Side-chain replacements in a nanobody against a Roadblock/LAMTOR2 protein

The target was a Roadblock/LAMTOR2 domain-containing protein from Thermocladium, and the sequence used may represent one domain of it.

Target sequence: MQGSFSGSIKNYIDELMNNVSDIELVGLATSNGFPIAIQGRGSMDNINSKMVSAFIASIISDVNKNLKAANMGGDVESLTILTSNSQILLRRKGDLIIIIKAAVDADTNLLLYLINQDPF

Starting nanobody (VHH) sequence: QVQLVESGGGLVQAGGSLRLSCAASGRTSSIIMMGWFRQAPGKERESVAAIDVENGETHYADSVKGRFTISRDNSKNTVYLQMNSLKPEDTAVYYCAAVLEDPDGGSNITLYWGQGTQVTVSS

Co-folded model of the target and the binder:
């Protein structure tokens, strides 16, 4: 179980990073901010993994709180953020949250497909 | 390389307490976070508690808040999970985990797991 879990995560991340050049970072963290796997390249090569994990946990929590306060639904399942220079996709599966950061002009439909092909 | 060794698991009746320990050895200076996960038969592994080894911040799963406490000793090589008010649904193999940062810093991390210790809570 332990080796299968870690090996599957590594293979998923490696496949994404190796096969989609527009992806700059792929990460996996728990909803409470524990980093599980984070791999970046280019501008993301030296990003702080604890900051990525904190970002994931904080943004999901804040969106959930605001949606609840506005009476606009339940827990976030997926979030896509377009900035001036990037696409950031978050997807929750159980206790785990997957993040993909890619170039702003990356194929969004491809990224959405890939983030849903998790090995868990 | 880091080795993690859990201890303290066992059989306990509902409402009881257990204290798990996890001793880390090897390249412990590279550890940035430690935590506890658990996995019940037929279920996915889930995070239970985590501690930031640099600033001491702690985080918990909602299902254990108020009942479980993660702590770290002054040597910073051992983390503990104090489990109080145990319930049958807490029955699982508990795994210690450590996150090591690449020596050059940045986005690459390595996750190490212990072998696990069984906790069984009977009604």
């Amino acid at each position: 179980m332990q080796g299968s879990f870690s090996g599957s995560i590594k293979n998923y991340i490696d496949e994404l990073m190796n096969n989609v050049s527009d992806i700059e970072l792929v990460g996996l963290a728990t909803s409470n901010g524990f980093p599980i796997a984070i791999q970046g390249r280019g501008s993301m090569d030296n990003i702080n993994s604890k900051m990525v994990s904190a970002f994931i946990a904080s943004i999901i929590s804040d969106v959930n709180k605001n949606l609840k306060a506005a009476n606009m639904g339940g827990d976030v399942e997926s979030l896509t953020i377009l900035t001036s220079n990037s696409q950031i996709l978050l997807r929750r599966k159980g206790d785990l949250i997957i993040i993909i950061k890619a170039a702003v002009d990356a194929d969004t439909n491809l990224l959405l497909y890939l983030i849903n092909q998790d090995p868990f | 390389q880091v080795q993690l060794v859990e201890s303290g698991g066992g059989l306990v009746q509902a409402g009881g307490s257990l204290r798990l320990s996890c001793a880390a050895s090897g390249r412990t200076s590279s550890i940035i976070m430690m935590g506890w996960f658990r996995q019940a038969p037929g279920k996915e592994r889930e995070s239970v508690a985590a501690i930031d080894v640099e600033n001491g911040e702690t985080h918990y799963a909602d299902s254990v808040k108020g009942r479980f406490t993660i702590s770290r000793d002054n040597s910073k090589n051992t983390v503990y999970l104090q489990m109080n008010s145990l319930k049958p649904e807490d029955t699982a193999v508990y795994y210690c985990a450590a996150v090591l940062e690449d020596p050059d810093g940045g986005s690459n991390i390595t996750l190490y797991w212990g072998q696990g210790t069984q906790v069984t809570v009977s009604s």

Numbering runs sequentially along each chain and follows no antibody scheme. The site on the target included loop residues F34 and P35, the strand from I36 to G40, a loop containing D45 to I47, and helical residues S49 and K50. In the starting model, the binder's framework and all three CDR loops surrounded target F34, two acidic CDR2 residues paired with target K50, and CDR3 lay along the strand. All structures and binding effects here were computed rather than measured, so they may be mistaken.

Each mutant was made from the running best, initially the starting design, and compared with it. Replacements always refer to the binder.

1. A97M greatly reduced predicted binding. Binder A97, at the base of CDR3, had rested its methyl group against target F34. The mutant could not be placed reliably on the target, so its contacts were unknown, but the long methionine side chain probably needed space already occupied by the aromatic ring.

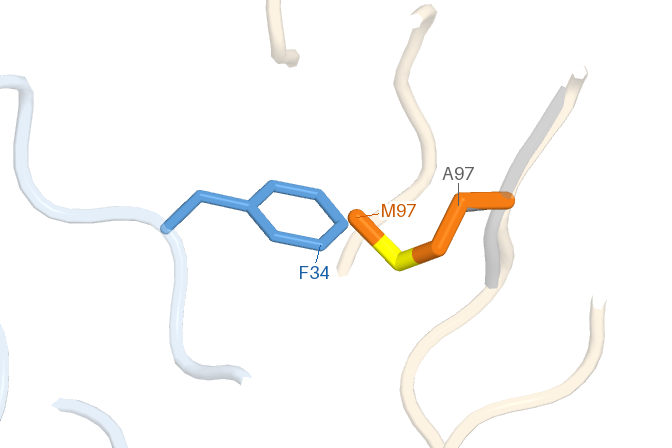
A97M laid onto the earlier design's pose, with the old side chain in gray, the new one in orange and target F34 in blue. Here and below, any dashes link polar atoms that lie close in one sampled model; the discussion ignores those that don't recur across predictions.

2. A97I ranked lower, although the drop was smaller than with methionine. Again no dependable binding arrangement emerged. Both a flexible and a branched hydrophobic residue had now fared worse than alanine, suggesting that small size mattered more than added nonpolar surface this close to target F34. Alanine was kept.

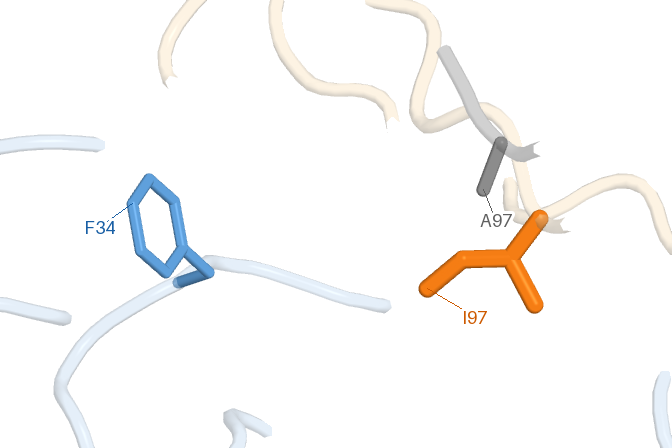
A97I beside target F34.

3. S107T left predicted binding essentially unchanged. In CDR3, binder S107 had hydrogen-bonded to the target backbone at G40, M44, D45 and I47. Threonine retained bonds to the last three and packed against target I38 and I47, while binder N108 gained contact with target Q39. The added packing may have offset the lost bond, and serine stayed.

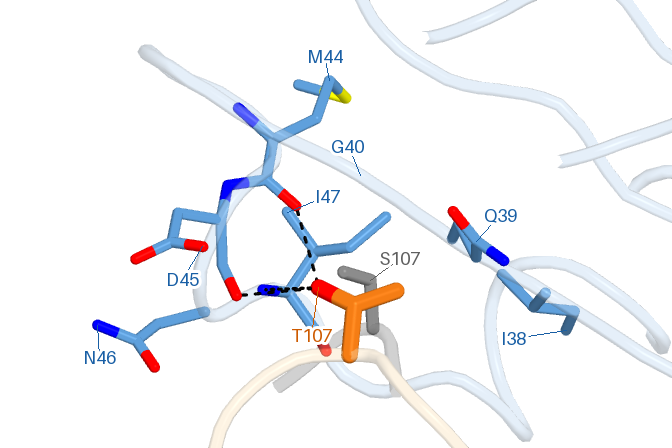
S107T with target I38 to G40 and M44 to I47.

4. S29V/D52F/N55E/N108V was strongly disfavored by the calculation and gave no trustworthy complex. Binder S29 and N55 had lacked steady target contacts, and N108 had only grazed the target strand, but D52 in CDR2 had formed a salt bridge with target K50. Losing that charge pair was a plausible cost, though the four effects could not be separated.

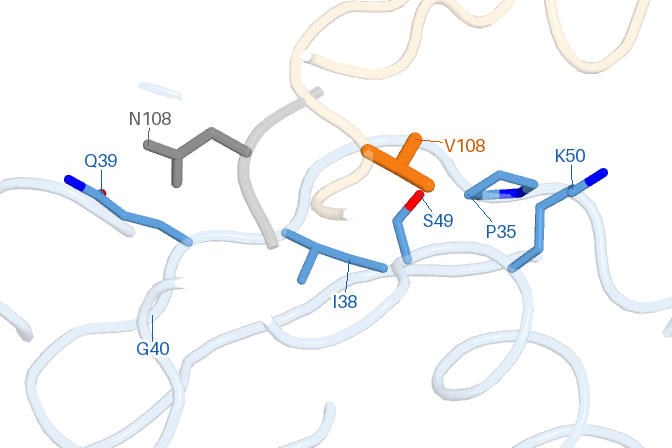
N108V laid onto the earlier design's pose, near target I38, Q39 and G40.

5. M33I/M34L/A50Y/I109W produced a much poorer predicted binder, whose position on the target was uncertain. Binder M33 and A50 had both packed against target F34, with M34 at the margin, while I109 had lain against target P35, A37 and S49. Tyrosine and tryptophan may have overfilled these spaces, but no single replacement could be blamed.

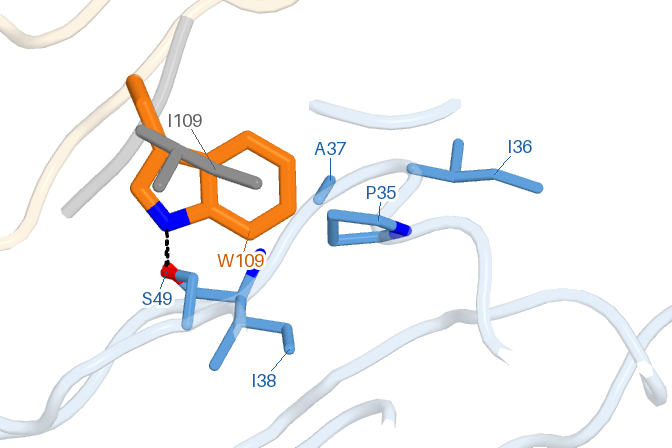
I109W with target P35 to I38 and S49.

6. M34V improved predicted binding and became the running best. This CDR1 position made only glancing contact with target F34 as either methionine or valine. Elsewhere, binder framework residue R45 gained packing against target M1. The local contacts did not explain the improvement, although an indirect effect on the seating of CDR1 was possible.

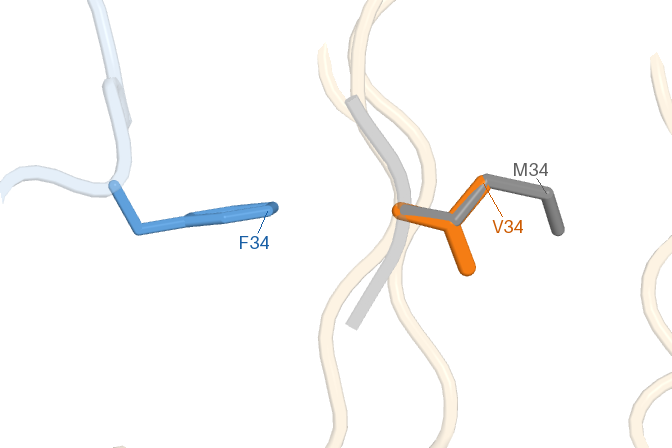
The binder's M34V replacement beside target F34.

7. S107G reduced predicted binding and was set aside. Serine had hydrogen-bonded to the backbone of target G40, M44 and D45 and packed against I47, whereas glycine merely brushed target N46, I47 and S49. Glycine has no hydroxyl and makes a loop more flexible, and in this background nothing appeared to replace the lost bonds.

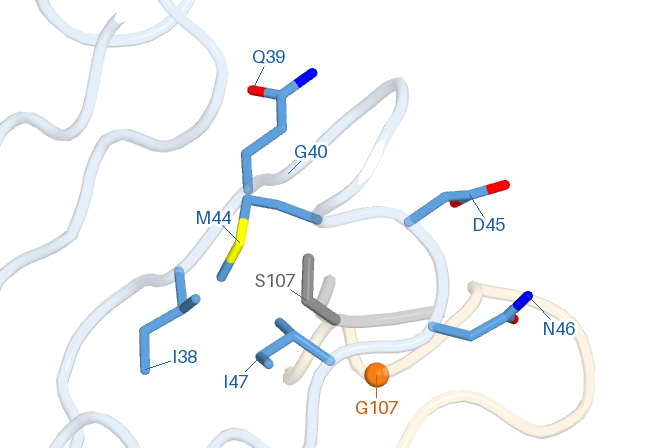
S107G with target G40 and M44 to I47.

8. G35I/S107P/I109K/L111Y ranked far lower, with no reliable bound model. Binder G35 had sat at the edge of target F34, S107 had bonded to the target backbone, and I109 and L111 had covered target F34 to A37. Possible costs included extra bulk, a proline unable to donate hydrogen bonds, and a charge on a nonpolar surface.

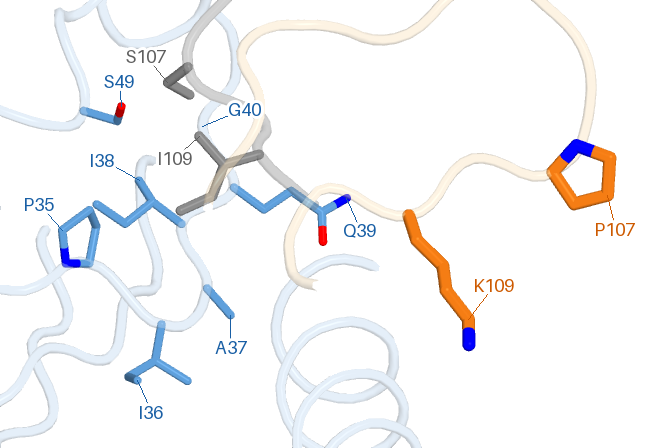
S107P and I109K laid onto the earlier design's pose, along target P35 to G40 and S49.

9. With G35F/H59S/S107H/N108L, predicted binding was sharply reduced. Previously, binder H59 had contacted target N32, N108 had packed against target Q39, and S107 had bonded to the target backbone. The new contacts could not be assigned with confidence. A ring in place of binder G35 might have crowded target F34, but this was only one candidate explanation.

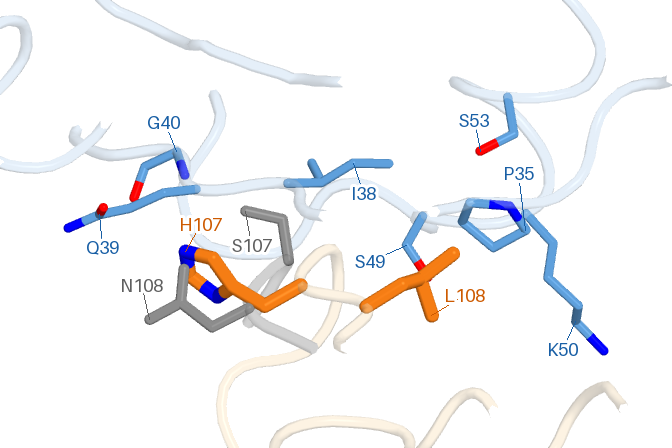
S107H and N108L laid onto the earlier design's pose, near target I38 to G40, S49 and K50.

10. The calculation strongly disfavored M33S/D52S/I109A/L111H and found no convincing way to dock it. Binder M33, I109 and L111 had supplied hydrophobic packing across target F34 to A37, and D52 had paired with target K50. Making all four smaller or differently polar probably removed too much support at once, without revealing which residue mattered most.

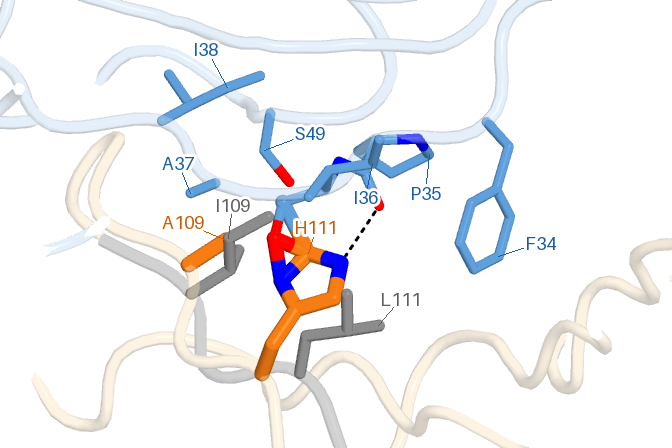
L111H and I109A with target F34 to I38 and S49.

11. S107T, now in the M34V background, again ranked about level with the running best. Threonine exchanged the hydrogen bond to target G40 for one to target I47 and added packing against target I38. Elsewhere, binder S47 lost its bond to target N32. The extra methyl seemed tolerated but offered no clear advantage, so it was not adopted.

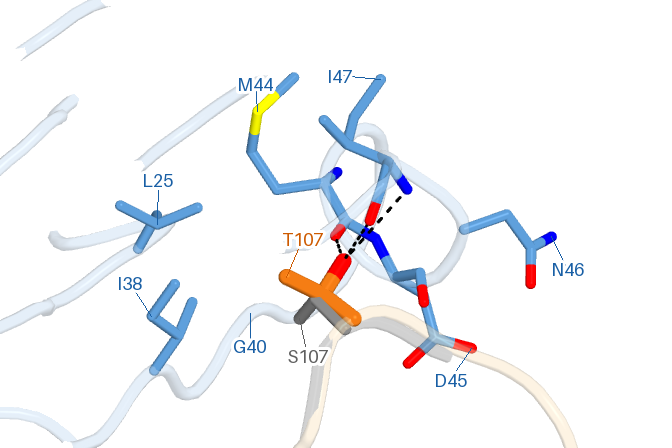
S107T with target L25, I38, G40 and M44 to I47.

12. E54V gave a poorer predicted binder. Glutamate at this CDR2 position had formed a salt bridge with target K50, which the short, uncharged valine scarcely reached. The bond from binder S47 to target N32 also disappeared. The result suggested that the lysine was better served by a second acidic partner alongside binder D52.

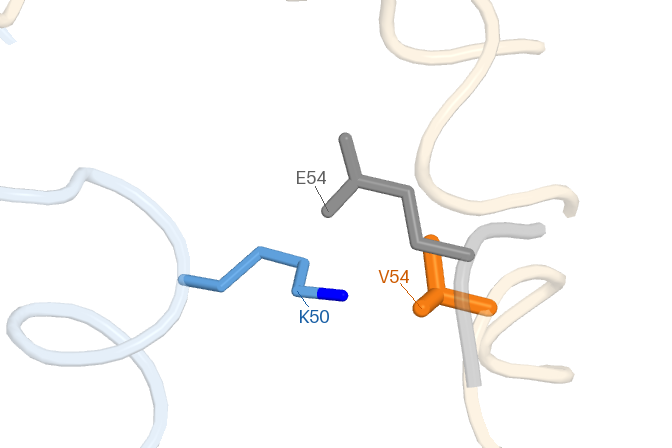
E54V beside target K50.

13. V34M/E54D/V99S/S107G left predicted binding about the same and was not carried forward. Binder M34 remained marginal, D54 preserved the salt bridge to target K50, and S99 traded packing against target F34 for a bond to the backbone of target P35. The backbone of binder G107 bonded to target S49, while its neighbors G106, N108 and I109 gained bonds to the target backbone at I47, G40 and I38, respectively. This network may have compensated for the missing S107 hydroxyl in a way not seen in mutant 7.

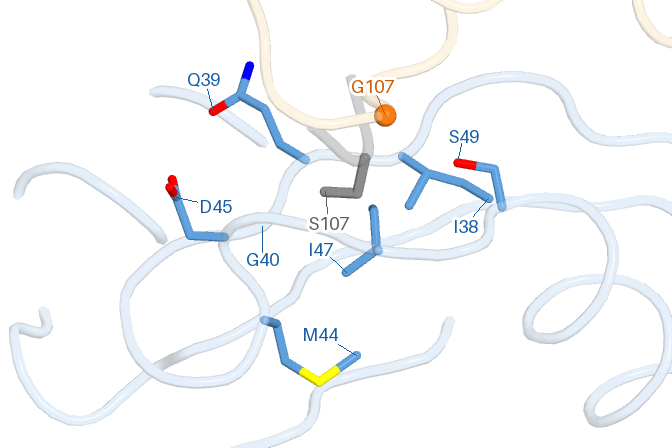
S107G with target I38 to G40, I47 and S49.

14. G35W/N108L/I109F/L111I ranked far below the running best, and its binding mode was unresolved. Binder N108, I109 and L111 had packed along the target between F34 and Q39. Like mutants 8 and 9, this one put a large residue in place of binder G35. All three were consistent with crowding near target F34, but all also altered CDR3.

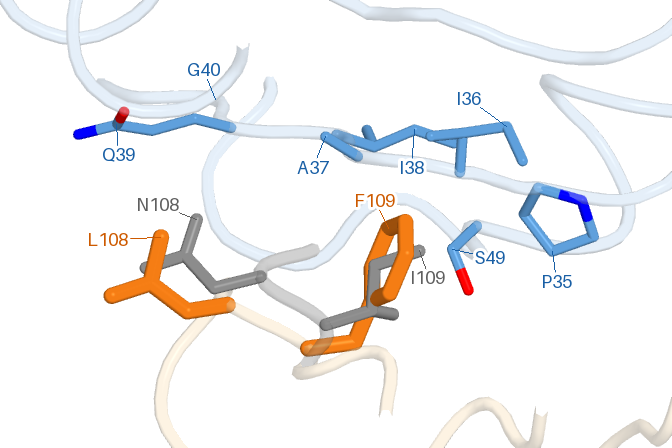
I109F and N108L laid onto the earlier design's pose, along target P35 to G40 and S49.

15. I109T reduced predicted binding. Isoleucine had packed against target P35 and A37. Threonine gave up that packing and instead hydrogen-bonded to the backbone of target I38 through both its main chain and its hydroxyl. The polar bonds apparently did not repay the loss of hydrophobic contact, and isoleucine was retained.

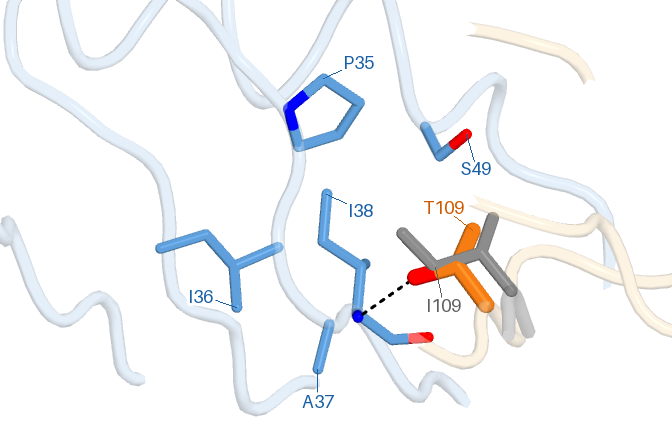
I109T with target P35 to I38 and S49.

16. L111A was favored by the calculation and joined M34V in the running best. Leucine in CDR3 had packed against target F34 and I36, whereas alanine kept the I36 contact and added a main-chain hydrogen bond to it. The smaller side chain may have let the two backbones approach. In the binder framework, E44 gained a salt bridge with target K93, and R45 shifted from target M1 to F5. The gain came despite binder S47 losing its bond to target N32 and D52 losing its packing against target K50.

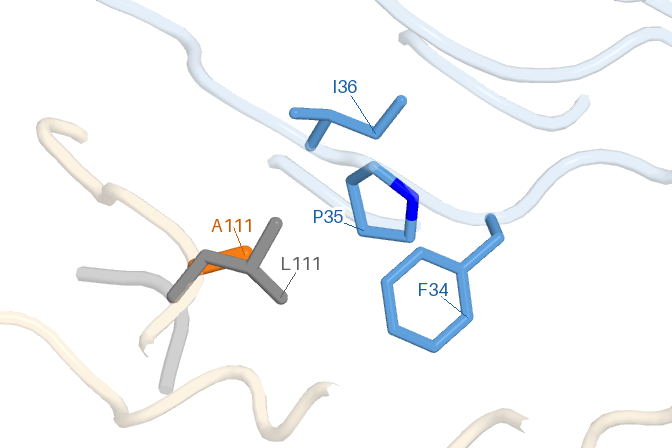
L111A with target F34, P35 and I36.

17. V34M/V99T/S107G/I109V yielded a better predicted binder and became the running best. The restored M34 still only skimmed target F34. Binder T99, shaped like valine but bearing a hydroxyl, kept the packing against target F34 and P35 and added a bond to the P35 backbone. Binder G107 exchanged serine's contacts for a backbone bond to target S49, and G106 gained one to target I47. Binder V109 lost target P35 but kept its other packing and its backbone bond to target I38. Combining packing with new hydrogen bonds may explain the gain, which belonged to the set as a whole.

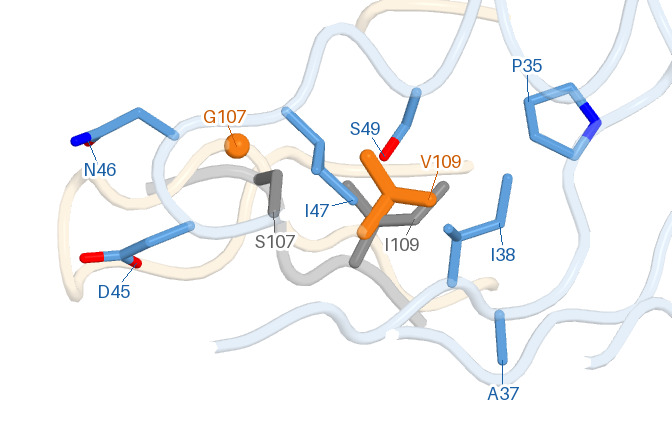
I109V and S107G with target P35, A37, I38, I47 and S49.

18. N108L greatly reduced predicted binding and was discarded. Both side chains packed against target Q39, but only asparagine could hydrogen-bond to the backbone of target G40. Binder G106 also lost its bond to target I47, and binder R45 and H59 lost contact with target F5 and N32, although D52 regained packing against target K50. These scattered losses suggested that the amide helped position CDR3 and, through it, the rest of the binder.

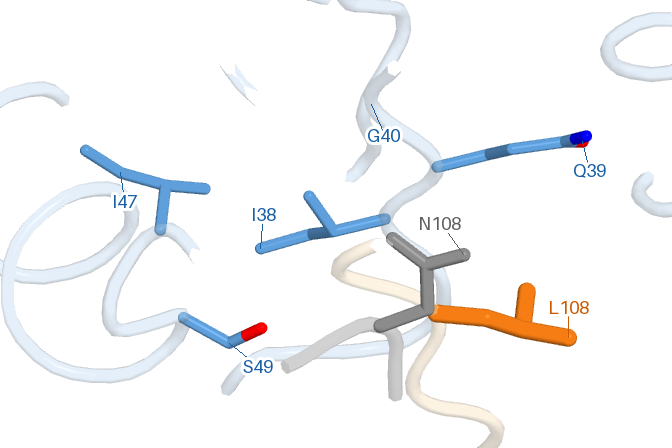
N108L with target I38 to G40, I47 and S49.

The overall best was mutant 17, which ranked far higher than the starting design and had a confidently predicted interface. With position 34 back to methionine, it differed from the start by V99T/S107G/I109V/L111A, all in CDR3.

Final sequence: QVQLVESGGGLVQAGGSLRLSCAASGRTSSIIMMGWFRQAPGKERESVAAIDVENGETHYADSVKGRFTISRDNSKNTVYLQMNSLKPEDTAVYYCAATLEDPDGGGNVTAYWGQGTQVTVSS

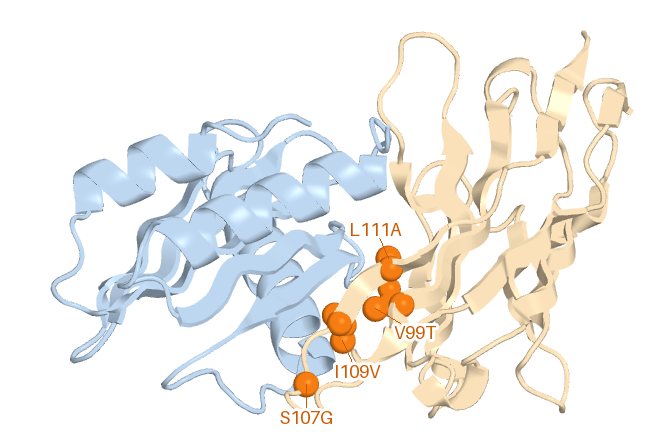
The whole final complex, with the target in pale blue, the binder in pale orange and side chains that differ from the start as orange spheres.

For this target, the predictions favored a close fit around target F34 and P35, supplied by binder M33, F37, A50, a small A97 and a T99 able both to pack and to hydrogen-bond. They also favored a CDR3 that followed the target backbone, with alanine at 111, a modest hydrophobic residue at 109 and asparagine at 108. Glycine at 107 was acceptable only alongside other replacements. Acidic residues at binder positions 52 and 54 paired with target K50, while framework residues R45, S47 and W113 made further contacts that were never tested by replacement.

The predictions disfavored larger residues at binder position 97, hydrophobic replacements for E54 or N108, and a polar threonine at 109. Bulky residues at 35 and 50, and aromatic or charged ones at 109, also looked worth avoiding, although that evidence came only from mutants with several replacements.